Scientist: What surface does this nanobody cover on its target, an S-adenosylmethionine decarboxylase from a viral metagenome? Here are the sequences.

Target: MSVGKHIILDLYDVNNEILQSINTSTLYIFNDFIDHILKTANIHLLSKNIHFFDFNHENKKIDGAFTALYLLSESHLSIHTWPEKRYIAIDIFTCGNCNVEYIAQRFIDYFEPKNKKLTLLERGKYPK

Starting nanobody: EVQLVESGGGLVQAGGSLRLSCVASGIDISDDVLAWYRQPPGNERDWVATITDDGTFYADSVKGRFTVSRDNAKNTLYLQMNSLEPEDTATYYCWDFLYDIWGQGTLVTVSS

Colleague: It covers a helix bearing L27, Y28, N31, D32 and D35, the loop at T24 and S25, and a strand from S47 to H51. Numbering is sequential along each chain, without an antibody scheme. All structures and binding outcomes here are computed, not measured.

Scientist: Do V33I in the binder's CDR1 and L98N in CDR3 damage the interface?

Colleague: No, they likely benefit binding, and this mutant becomes the current lead. I33 packs against target I50, which valine only grazed. N98 trades leucine's packing on target S47 and K48 for hydrogen bonds to K48's backbone and N49. Either could help, although some contacts elsewhere are lost.

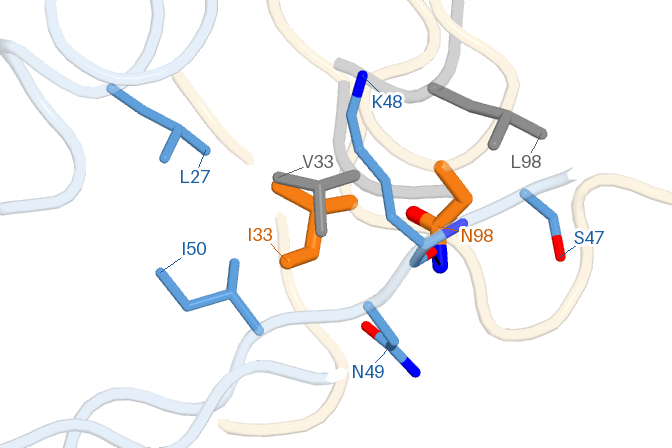
L98N and V33I near target L27 and S47 to I50, with old side chains gray, new ones orange and target residues blue. Only one of the repeated predictions is pictured each time, with dashes for its possible hydrogen bonds; the text goes by what most predictions agree on, which may be fewer bonds.

Scientist: Does it bind better with D53E in CDR2 and D100N in CDR3?

Colleague: Yes, better in the prediction, and both carry forward. Binder position 53 makes no lasting contact either way. D100 had a salt bridge to target K48 but sat near the like-charged D35. Neutral N100 gives up the bridge and hydrogen-bonds to target N31, D32 and D35, plausibly a better match for that acidic patch.

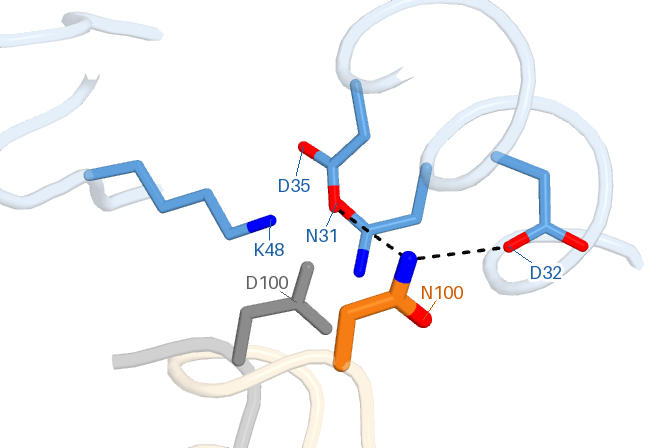
D100N beside target N31, D32, D35 and K48.

Scientist: Is a mutant with I33F and W95M stronger or weaker than the current lead?

Colleague: Much weaker, by prediction, with no reliable pose. In CDR3, W95 lay against target L27, Y28 and N31. Methionine may cover them poorly, or phenylalanine may crowd target I50.

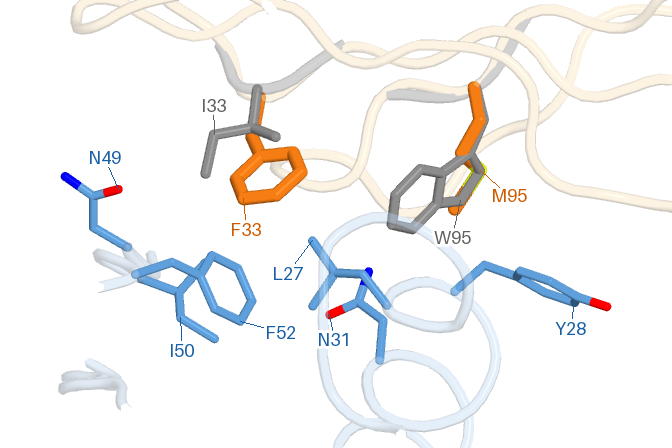
I33F and W95M overlaid on the earlier pose, near target L27, Y28, N31 and I50.

Scientist: Do I33V and N100D bring about stronger binding?

Colleague: No, predicted binding weakens sharply, and the pose becomes uncertain. These reversions shorten the side chain on target I50 and return a negative charge beside D35. Both may contribute.

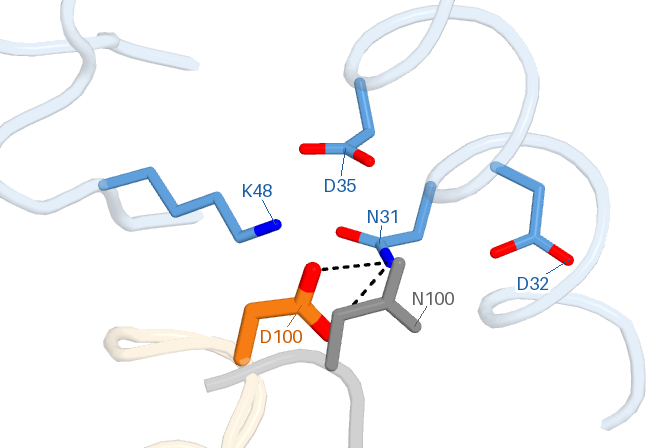
N100D with target N31, D32, D35 and K48.

Scientist: Do F97L and N98S harm the interface?

Colleague: Yes, binding likely suffers badly, leaving no dependable pose. F97 in CDR3 bridged helix and strand, touching target L27, N31, K48, N49 and I50. Leucine may not span that gap, and serine may lose N98's bond to K48.

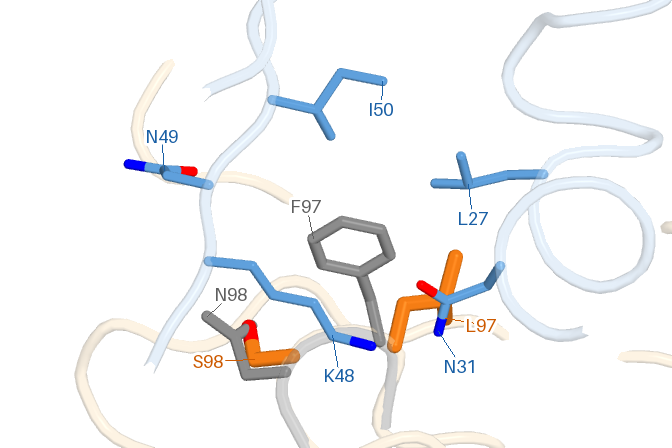
F97L and N98S overlaid on the earlier pose, near target L27, N31 and K48 to I50.

Scientist: Is binding better with T50G in CDR2 and F97I?

Colleague: No, it is predicted to be far worse, with no convincing pose. Binder T50 only brushed target T24, so I suspect the loss of F97's broad ring, though glycine could also loosen the binder.

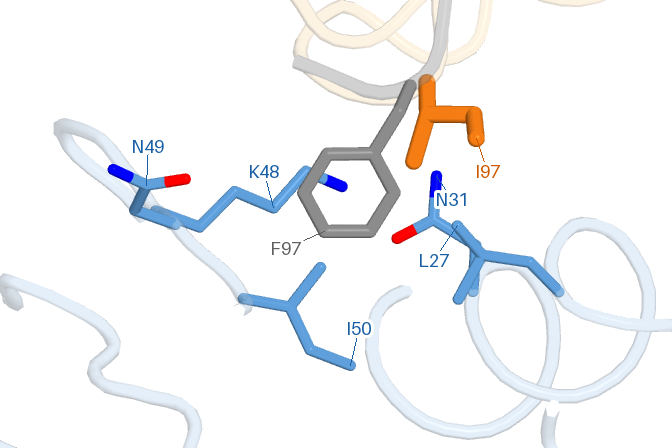
F97I overlaid on the earlier pose, near target L27, N31 and K48 to I50.

Scientist: Stronger or weaker with T50I and F57I, both in CDR2?

Colleague: Far weaker in the model, which finds no trustworthy pose. Both original residues only skimmed the target around T24, so the contacts don't explain it.

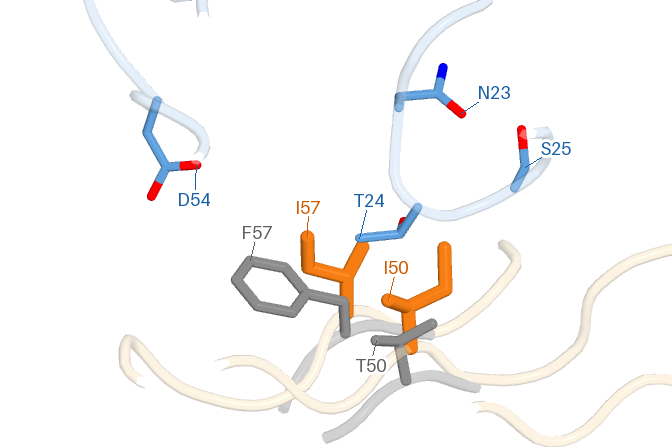
F57I and T50I overlaid on the earlier pose, near target N23, T24, S25 and D54.

Scientist: Do D54Y in CDR2 and N98E strengthen binding?

Colleague: No, expected binding drops steeply, without a settled pose. Binder D54 hydrogen-bonded to target H51, and N98 to K48's backbone. Tyrosine may be too bulky, while glutamate's side chain cannot donate a hydrogen bond as asparagine's can.

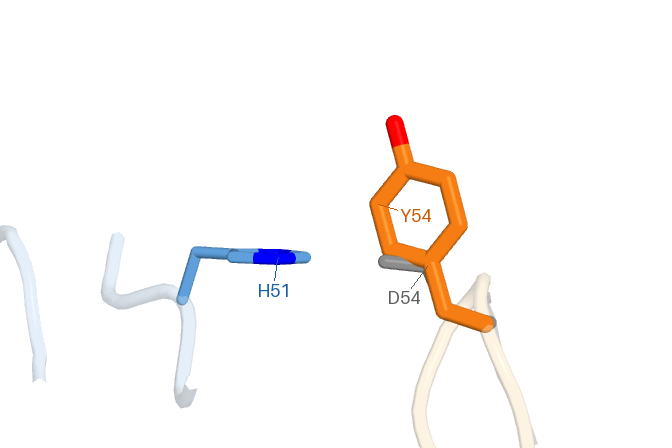
D54Y overlaid on the earlier pose, beside target H51.

Scientist: Would T50P and D54G damage the interface?

Colleague: Yes, likely severely, and no clear pose emerges. Glycine removes the side chain bonded to target H51, and proline might distort the binder's strand near target T24.

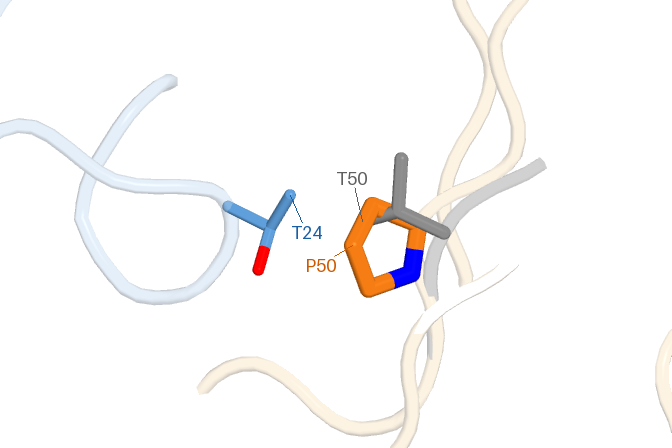
T50P overlaid on the earlier pose, beside target T24.

Scientist: Does it bind better with D54P and N100D?

Colleague: No, worse, as modelled. P54 loses touch with target H51. D100 keeps the bond to target N31 but loses those to D32 and D35, and probably repels D35. Binder F97 also slips away from N31.

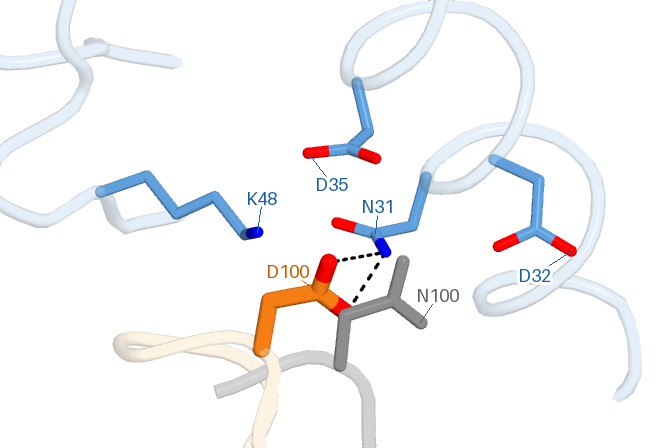
N100D among target N31, D32, D35 and K48.

Scientist: Which describes D31G with L34N in CDR1, stronger or weaker?

Colleague: Stronger, by prediction, making this the current lead. Neither binder position has a steady target contact before or after. However, I33 now packs on target L27, and T50 hydrogen-bonds to T24's backbone, suggesting an indirect adjustment of fit.

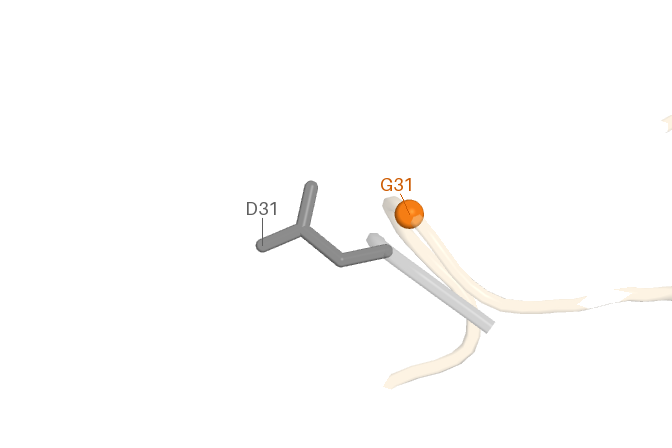
D31G, with no target residue near enough to draw.

Scientist: Do F57N and N98D give stronger binding?

Colleague: No, computed binding weakens greatly. F57 had been resting on target T24, which asparagine hardly reaches. D98 loses the bond to target K48's backbone, perhaps because it lacks asparagine's amide donor.

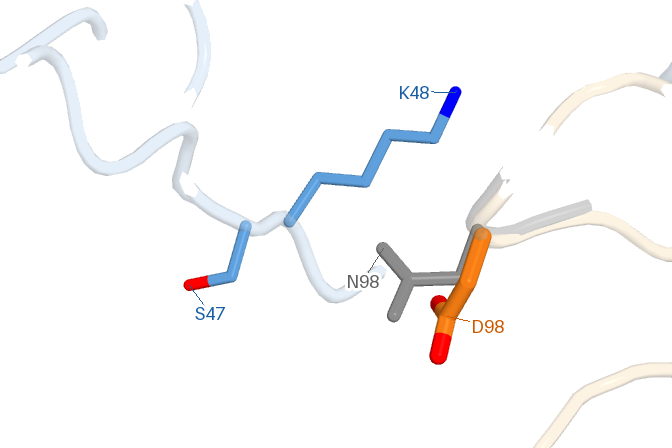
N98D next to target S47 and K48.

Scientist: Do T52D and D54T in CDR2 hurt the interface?

Colleague: No, they likely help, and both join the current lead. Binder position 52 still has no steady contact, and T54 gives up the bond to target H51, so that bond looks dispensable. Framework W47 gains packing on target T24 while F57 loses it. The contacts don't explain the gain.

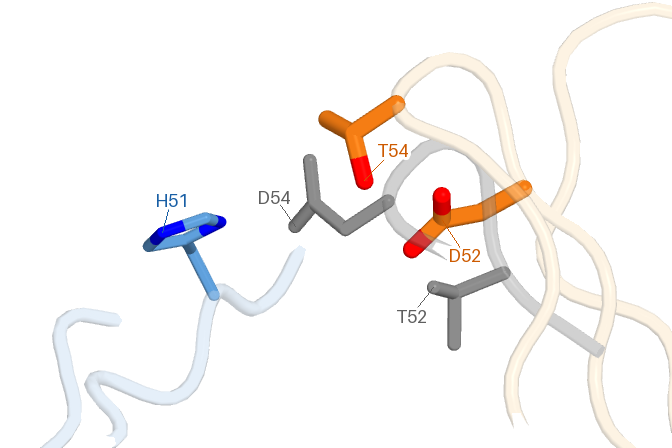
D54T and T52D near target H51.

Scientist: Is binding better with T50S and N98K?

Colleague: No, far worse in the prediction, with no credible pose. Serine lacks the methyl group of T50, which packed on target T24. Lysine replaces N98's amide with a positive charge near target K48, possibly repelling it.

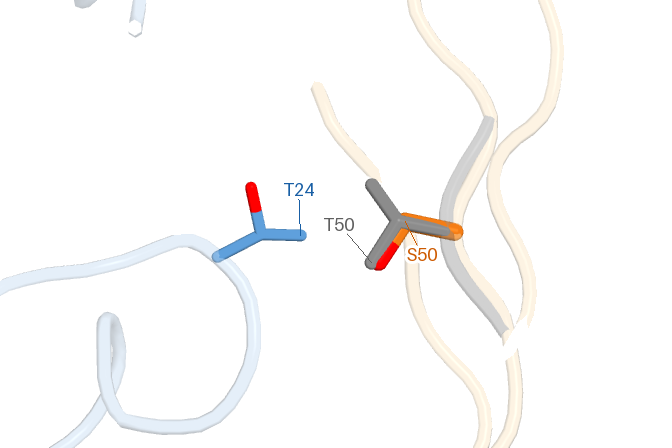
T50S overlaid on the earlier pose, beside target T24.

Scientist: Stronger or weaker with T54S and F97G?

Colleague: Much weaker, the model suggests, and the pose is unresolved. T54 scarcely met target H51, so the likelier cause is stripping out F97's ring between helix and strand.

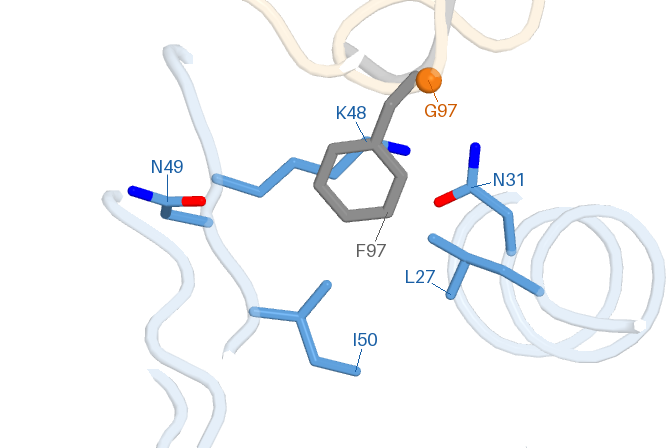
F97G overlaid on the earlier pose, near target L27, N31 and K48 to I50.

Scientist: Do I33V and W95F bring stronger binding?

Colleague: No, predicted binding falls heavily, with no firm pose. I33 now touches the target only lightly, whereas W95 packs on L27, Y28 and N31. A smaller ring may be insufficient, though valine could share the blame.

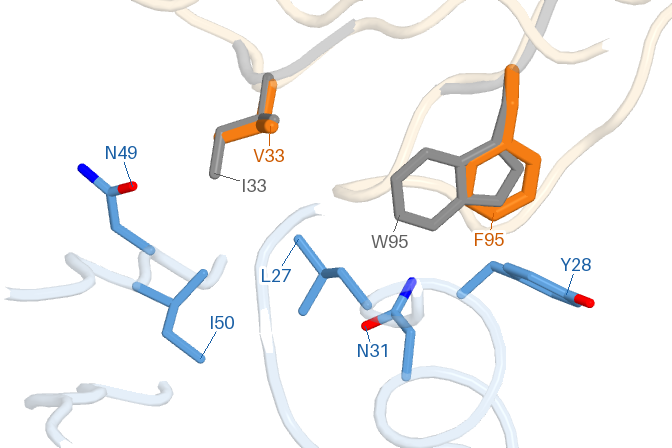
W95F and I33V overlaid on the earlier pose, near target L27, Y28, N31 and I50.

Scientist: Do F97D and N100S damage the interface?

Colleague: Yes, binding likely suffers greatly, and no pose is reliable. Aspartate would put a charge against the nonpolar target L27 and I50, and serine may be too short for N100's bonds along the helix.

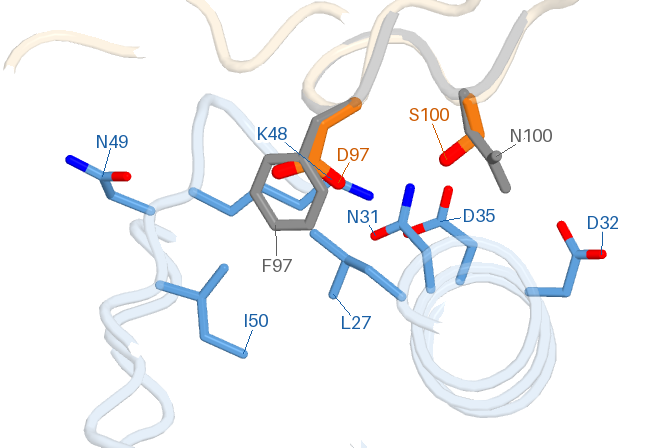
F97D and N100S overlaid on the earlier pose, near target L27, N31, D32, D35 and I50.

Scientist: Does it bind better with F97N and N98P?

Colleague: No, it is predicted to be much worse, again without a dependable pose. Asparagine cannot match F97's nonpolar surface, and proline removes the amide facing target K48 and may bend CDR3.

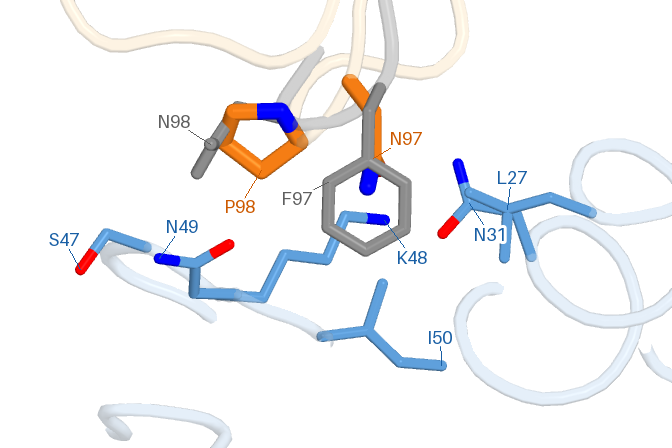
F97N and N98P overlaid on the earlier pose, near target L27, N31 and S47 to I50.

Scientist: Which design comes out best overall?

Colleague: The one carrying D31G, V33I, L34N, T52D, D53E, D54T, L98N and D100N. It is predicted to bind far better than the start, with a confidently modelled interface.

Final nanobody: EVQLVESGGGLVQAGGSLRLSCVASGIDISGDINAWYRQPPGNERDWVATIDETGTFYADSVKGRFTVSRDNAKNTLYLQMNSLEPEDTATYYCWDFNYNIWGQGTLVTVSS

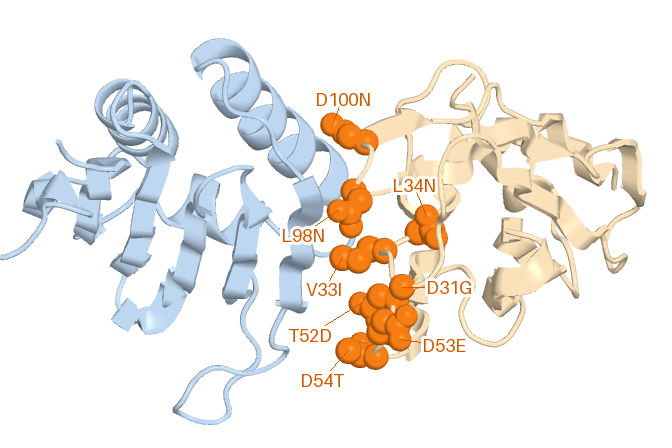
The final complex, target pale blue and binder pale orange, with side chains that differ from the start as orange spheres.

Scientist: So what does this target want from a binder?

Colleague: The predictions favor aromatic side chains at the centre: binder W95 on the target helix, and F97 between helix and strand. Beside them, they favor neutral amides, with N98 at target K48's backbone and N100 at N31, D32 and D35. Framework Y37, W47 and W102, together with T50, cover target T24, S25 and Y28. Isoleucine seems preferable at binder position 33, while a bond to target H51 appears optional.

Changes came in pairs, so individual effects remain inferences. Still, the predictions argue against shrinking binder W95 or F97, replacing T50 or F57, charging position 98, or putting an acid at 100 beside the target's aspartates.